The binder covers a largely helical surface of the antitoxin HigA from Acaryochloris, where aromatic and aliphatic side chains lie among glutamates, with a serine and a threonine nearby. The binder itself is a helical miniprotein of 65 residues. All structures and binding outcomes described here are computed predictions, and none is measured in an assay.

Target sequence: MRMHDPAHPGEILQEFYMEPYGLSARDFAKRLGVSHSTVARVVSQQTAVSADMALRLEKAVGLSAETWLGMQKNRDLWLASQADTHEEIEAIDFDQLAIAG

Starting binder sequence: MEEAFKVIEEFTEAVEKTKHEKMKQHFLAEIDYLHKELLAHPEKAEEIKKKLLFQMKIFLFKMNQ

In silico complex, binder last:
């Protein structure tokens, strides 16, 4: 099932793993081994969580890398689906193409 | 292995009670991921249980603020 209007990974990071423990973006970046701006852009939802960042987050906060990437995927799919469902694209009939060959 | 399934049930119940609909979807997704890992790798049951308990603690700490 596709998620409905899922939160951006940056919201989860800020609200569950940083704010309650008083961790600033600068402090968190030091712990992750990345730049302050990298963390700030993820938290402000200006950039996607990369596979490398997902692995770093898994080590640092314990939520699986797969879940971080899944959050990003689900958010991207939700936003794209609200913009365009691409109903003009017809399904490829692979059985027909195989017979023609 | 029974203990990990019990934690899955407890964490799921706690997450589903929250009114933060957008946020809870992601914790339900993590629980689902670990549930599938548990079924595929029952030898990791203790490790998976510890991961679930850790994330449940994080979730409840935020919700109690």
């Amino acid at each position: 099932m596709r998620m409905h209007d899922p939160a951006h990974p940056g919201e989860i990071l800020q609200e569950f793993y940083m704010e309650p423990y008083g961790l600033s973006a600068r402090d968190f970046a030091k712990r992750l081994g990345v730049s302050h701006s990298t963390v700030a852009r993820v938290v402000s939802q200006q950039t996607a969580v990369s596979a490398d960042m997902a692995l770093r987050l898994e080590k640092a906060v314990g939520l699986s890398a797969e879940t971080w990437l899944g959050m990003q995927k689900n958010r991207d799919l939700w936003l794209a689906s609200q913009a365009d469902t691409h109903e003009e694209i017809e399904a490829i009939d692979f059985d027909q193409l195989a017979i023609a060959g | 292995m029974e203990e990990a399934f019990k934690v899955i049930e407890e964490f799921t119940e706690a997450v589903e009670k929250t009114k933060h609909e957008k946020m809870k979807q992601h914790f339900l997704a993590e629980i689902d991921y670990l549930h599938k890992e548990l079924l595929a790798h029952p030898e990791k049951a203790e490790e998976i249980k510890k991961k679930l308990l850790f994330q449940m603690k994080i979730f409840l700490f935020k919700m109690n603020q």

In the starting model, binder helix 2 runs past target A7, I12 and M71 and on to target S64, E66 and T67. Helix 3 lies against target Y17, P20 and Y21, and both helices touch target F16. Each design is made from, and compared with, the best binder so far, called the template. Residues belong to the binder unless they are marked as the target's.

## Design 1: H26F and E30Q

The predicted effect of H26F with E30Q is, in short, much worse binding. In the template, H26 hydrogen-bonds to the backbone of target A7 and rests against target I12 and M71, while E30 hydrogen-bonds to target S64 and T67. Phenylalanine cannot form the histidine's hydrogen bond, and glutamine lacks the glutamate's charge. The variant cannot be placed reliably on the target, and either substitution could be responsible.

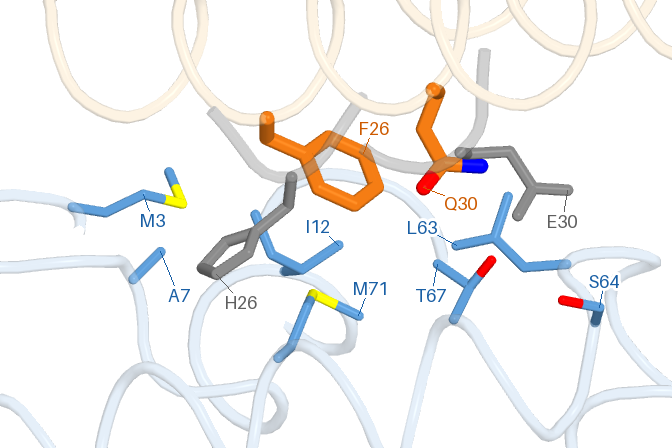
H26F and E30Q near target A7, I12, S64 and T67, with old side chains gray, new ones orange and target residues blue. Here and below, any dashes link polar atoms that lie close in one sampled model; the description keeps to bonds found in a majority of the models.

## Design 2: A29W, E30H, F61V and K62N

With A29W, E30H, F61V and K62N in place, the binder is predicted to fall far short of the template. No dependable binding arrangement emerges. The substitutions replace E30's carboxylate, shrink the side chain covering target P20 and Y21, and remove the charge that pairs with target E19. They also add a bulky ring beside target T67. These effects cannot be separated.

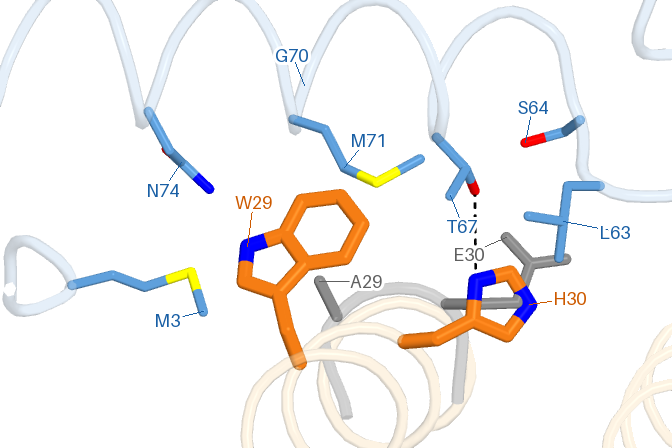
E30H and A29W with target L63, S64, T67 and M71.

## Design 3: E30S

Modelling E30S suggests far poorer binding to the target. The complex is no longer well defined, and here a single substitution is the cause. Glutamate lies along target L63 and accepts hydrogen bonds from the backbone of target S64 and the hydroxyls of target S64 and T67. Serine is also polar, but it is probably too short to span these donors.

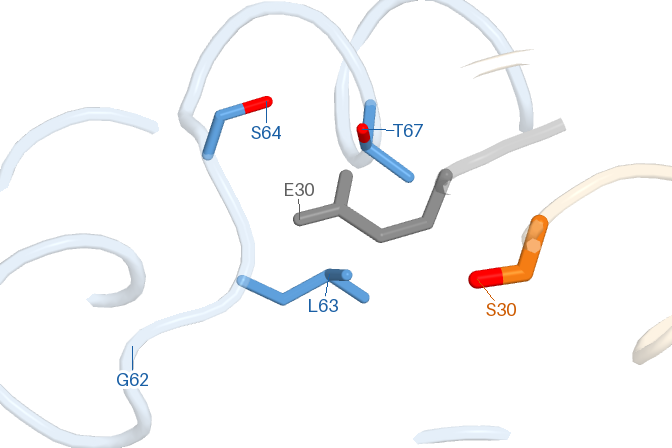
E30S beside target L63, S64 and T67.

## Design 4: Y33E

The Y33E variant's predicted grip on the target is much looser than the template's. Tyrosine lays its ring against target S64 and E66 and hydrogen-bonds to the latter. Glutamate gives up the ring and would bring a negative charge toward target E66. Lost packing and repulsion are both plausible causes, although the modelled complex is too uncertain to show either.

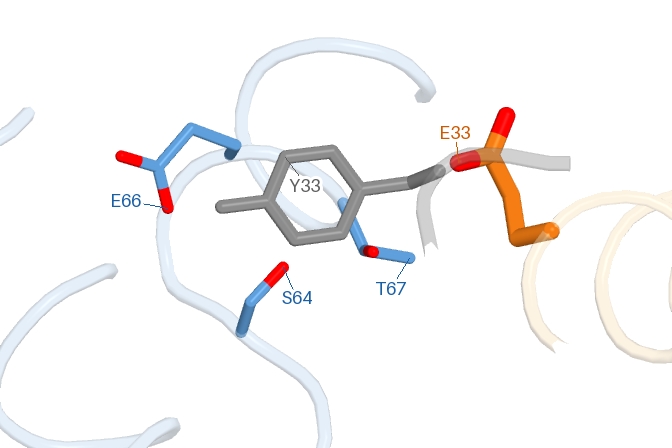
Y33E beside target S64, E66 and T67.

## Design 5: F61K

F61K is probably indistinguishable from the template in predicted binding. Lysine contacts target P20 and Y21 just as phenylalanine does, which suggests that its long hydrocarbon stem can stand in for the ring. Neighbouring K62 gains a salt bridge to target E15, with no net benefit. The template keeps F61.

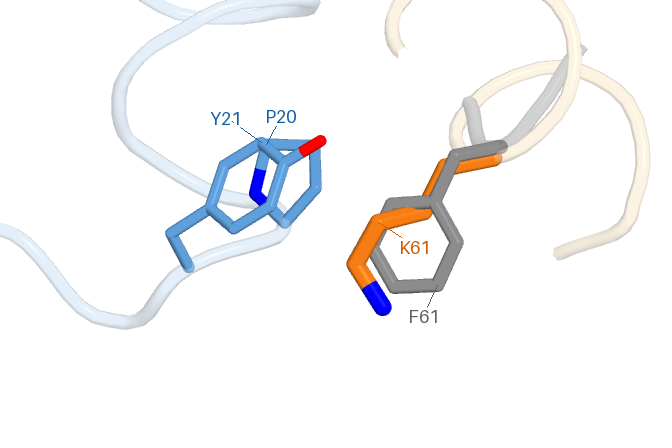
F61K against target P20 and Y21.

## Design 6: M23A

In a word, the prediction for M23A is better. Methionine touches target A7, E11, I12 and F16, whereas alanine reaches only target F16. Meanwhile H20 gains a hydrogen bond to target E15, and K62 settles against target P20. One inference is that methionine crowds this spot, and a small side chain lets the surrounding residues fit more comfortably. This design becomes the template.

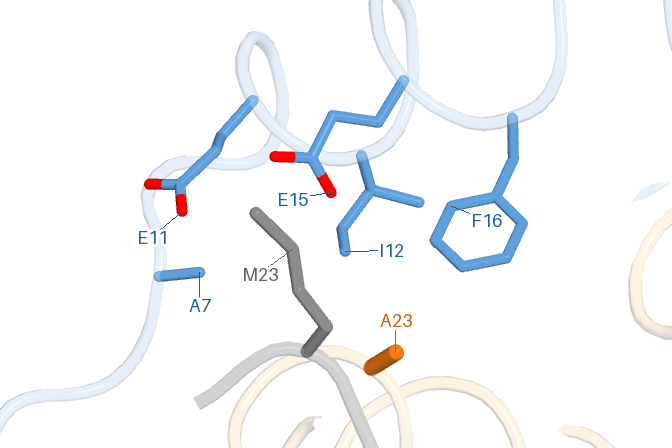
M23A among target A7, E11, I12, E15 and F16.

## Design 7: F27H, E30D, Q55S and F59M

Carrying F27H, E30D, Q55S and F59M, the binder is expected to underperform the template by a wide margin. Its position on the target becomes uncertain. Both replaced phenylalanines touch target F16, and Q55 hydrogen-bonds to target Y17 and the backbone of target V61. Aspartate keeps E30's charge but shortens its reach, and serine likewise shortens position 55. Any of these changes may contribute.

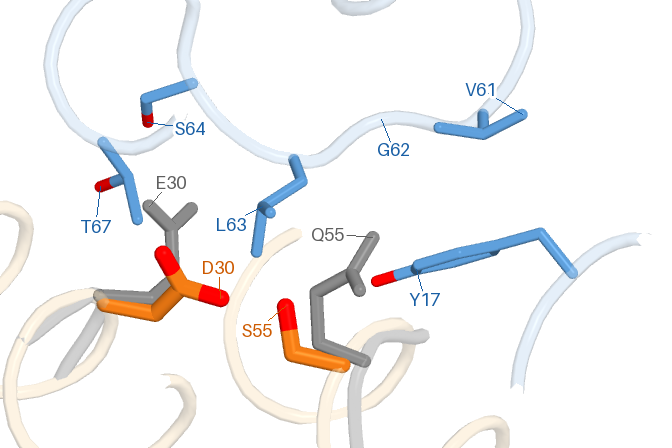
E30D and Q55S, laid onto the earlier design's pose, with target Y17, V61, S64 and T67.

## Design 8: F61Q

The calculation for F61Q points to poorer binding. Glutamine stays against target Y21 but loses target P20. K62 also leaves that proline, and F59 parts from target F16. Taken with the tolerated lysine in design 5, this suggests that position 61 needs enough nonpolar surface to cover target P20 as well as Y21.

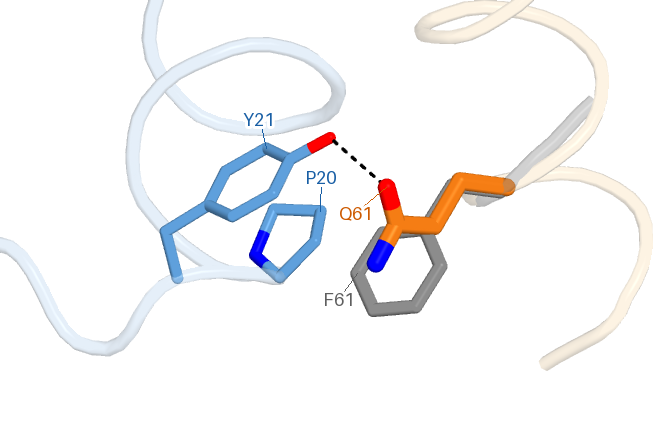
F61Q beside target P20 and Y21.

## Design 9: Q25I and K62R

With Q25I and K62R, the modelled grip is neither tighter nor looser than before. Isoleucine preserves the contact with target M3. Arginine keeps lysine's packing against target E15, F16 and P20, while the salt bridge moves from target E19 to E15. The exchange appears roughly even, and neither substitution is kept.

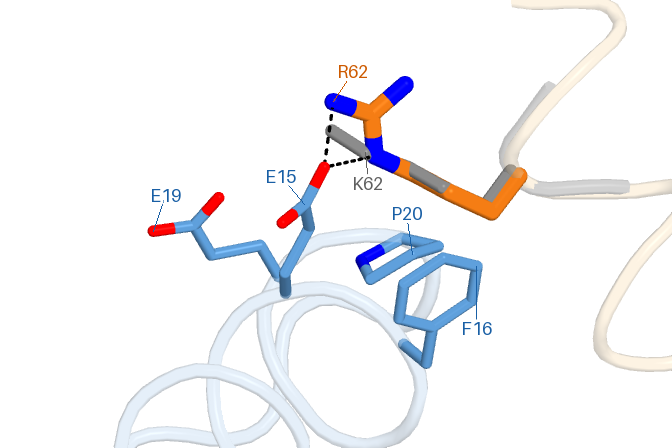
K62R with target E15, F16, E19 and P20.

## Design 10: Q25R and A29K

Q25R with A29K is computed to bind far more loosely than the template. Yet arginine still touches target M3 and adds hydrogen bonds to the backbone of target H4 and D5, while lysine only grazes target M3, T67 and N74. These contacts do not explain the loss, a reminder that extra hydrogen bonds do not guarantee a better design.

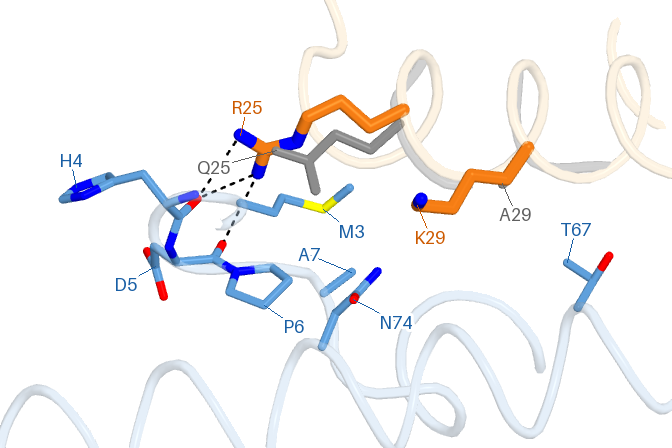
Q25R and A29K near target M3, H4, D5, T67 and N74.

## Design 11: K22R, A23L, Y33E and F61K

The predicted verdict on K22R, A23L, Y33E and F61K together is much worse. No trustworthy complex is obtained. Y33E, facing target E66, is damaging alone in design 4 and may be enough to explain this. Leucine also returns bulk to position 23, and arginine replaces the lysine paired with target D5, but their separate effects are unknown.

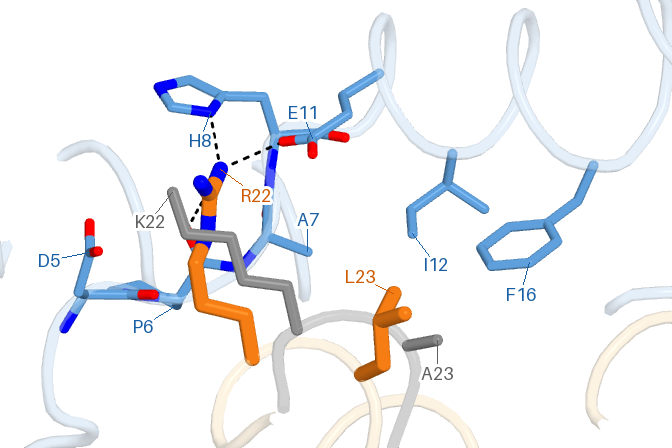
K22R and A23L near target D5, A7, E11, I12 and F16.

## Design 12: K50Q

With K50Q in place, the binder is predicted to match the template. Neither lysine nor glutamine makes a lasting contact with the target from this part of helix 3, so the lost charge seems to matter little. The template is unchanged.

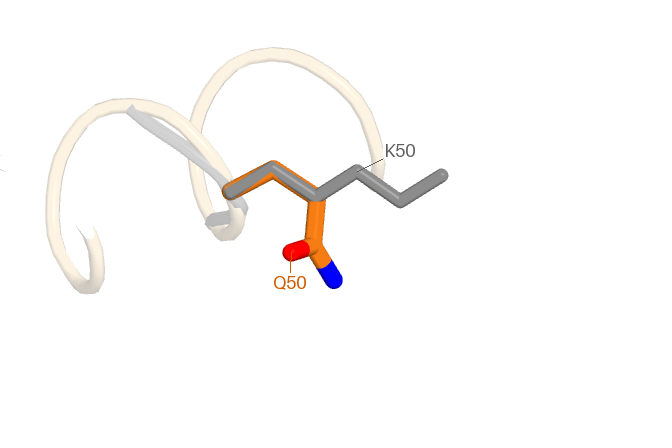
K50Q, with no target residue close enough to draw.

## Design 13: F27I and F54L

Modelling F27I with F54L suggests better binding. Isoleucine gives up the contact with target F16, while leucine brushes target V61 and G62, where phenylalanine brushes only the former. H26 gains contact with target F16 and L63, but I58 loses target F16 and Y21. This mixed rearrangement offers no clear explanation, and neither substitution can take the credit alone. Both enter the template.

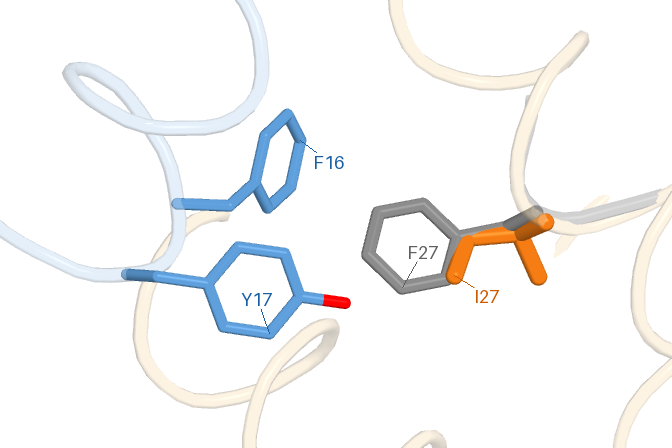
F27I near target F16 and Y17.

## Design 14: H26V, I27F, A29D and M56Q

The variant with H26V, I27F, A29D and M56Q has a tighter predicted grip than the template. Valine retains histidine's contacts with target I12 and M71 but releases target F16 and L63. The restored F27 meets target F16 again, as does I58, and K22 gains a salt bridge to target E11. D29 only skims the surface, and position 56 makes no consistent contact before or after. A compact residue at 26 may suit a ring at 27, although that pairing is not isolated. All four substitutions are carried forward.

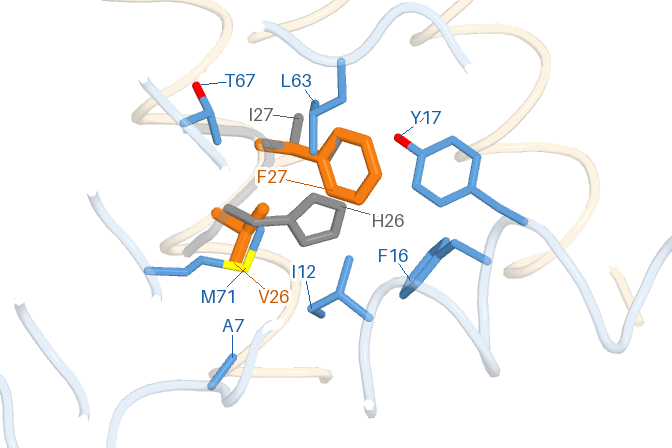
H26V and I27F among target I12, F16, L63 and M71.

## Design 15: D29F and K62R

D29F with K62R probably leaves predicted binding where it is. Phenylalanine rests on target T67, which aspartate hardly reaches. Arginine adds contact with target P20 and, as in design 9, moves the salt bridge from target E19 to E15. The added packing brings no evident advantage, and the template stands.

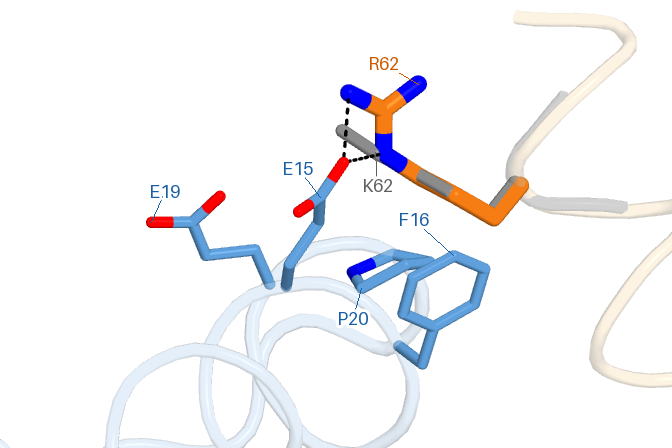
K62R beside target E15, F16, E19 and P20.

## Design 16: V26H and Y33F

Summed up in a word, the prediction for V26H with Y33F is worse. Histidine keeps the contacts with target I12 and M71 and adds target M3, but K22 loses its packing against target D5 and its salt bridge to target E11. Phenylalanine occupies the tyrosine's place without the hydroxyl that bonds to target E66. Either substitution could account for the decline.

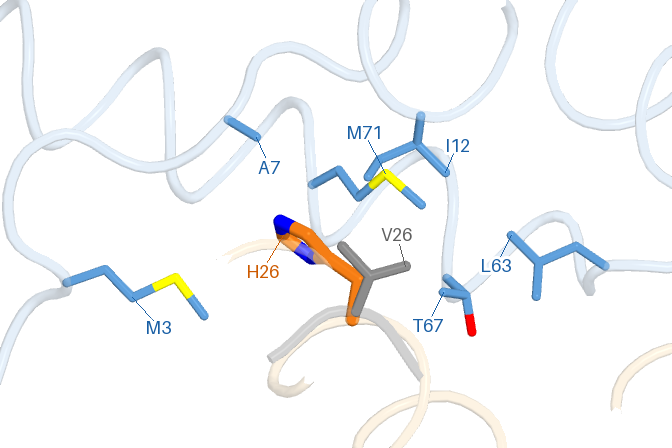
V26H among target M3, A7, I12 and M71.

## Design 17: F27N and Q65L

With F27N and Q65L in place, the binder is expected to underperform the template. Asparagine loses the contact with target F16, and position 65 has no persistent target partner in either form. Position 27 is thus the likelier cause. However, design 13 improves while losing the same contact, so asparagine's polarity or the different neighbour at 26 may matter too.

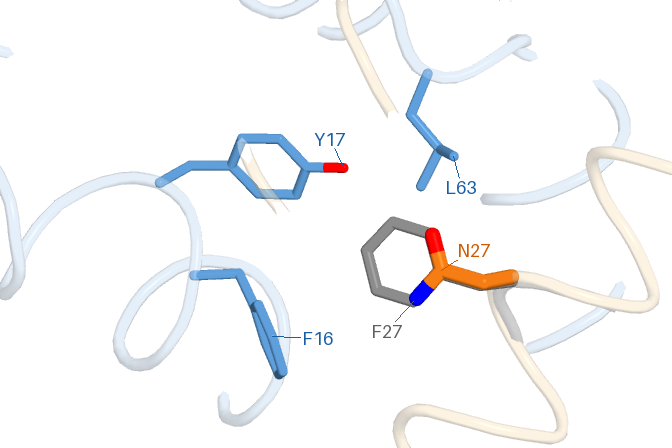
F27N near target F16, Y17 and L63.

## Design 18: L54Y and K62I

The calculation for L54Y with K62I indicates poorer binding. Isoleucine touches target F16 and P20 but cannot replace lysine's salt bridge to target E19. Tyrosine adds bulk while scarcely reaching target V61. Elsewhere, I58 loses target F16 and F61 loses target P20. The missing charge and disturbed packing along helix 3 may both contribute, and neither substitution is kept.

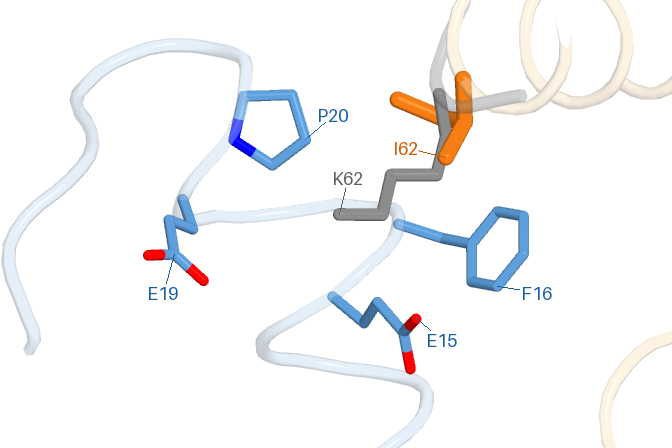
K62I beside target E15, F16, E19 and P20.

## What the predictions favor

Design 14 is the best of the series, with far better predicted binding than the starting binder. Its net substitutions are M23A, H26V, A29D, F54L and M56Q.

Final sequence: MEEAFKVIEEFTEAVEKTKHEKAKQVFLDEIDYLHKELLAHPEKAEEIKKKLLLQQKIFLFKMNQ

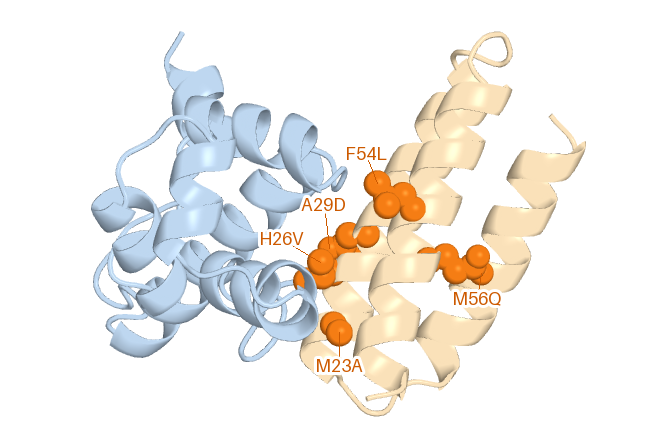
The final complex, with the target pale blue, the binder pale orange and side chains that differ from the start as orange spheres.

On helix 2, the predictions favor glutamate at 30 to reach target S64 and T67, and tyrosine at 33 to pack against and bond with target E66. They favor a small residue at 23, beside target F16. Valine at 26 and phenylalanine at 27 suit the nonpolar patch of target I12, F16 and M71, although the evidence for them, as for D29, L54 and Q56, comes only from combined substitutions. Nearby, K22 pairs with target D5 and E11.

On helix 3, the best model uses Q55 to hydrogen-bond to target Y17 and the backbone of target V61, with I58 and M63 against target F16. The predictions favor a ring or long hydrocarbon stem at 61, over target P20 and Y21, and lysine or arginine at 62, facing target E15 and E19.

Every design that replaces E30 or puts glutamate at 33 is predicted to bind far more weakly, as is the pairing of R25 with K29. The predictions also argue against methionine at 23 and glutamine at 61 and, less certainly, against a polar residue at 27 or an uncharged one at 62.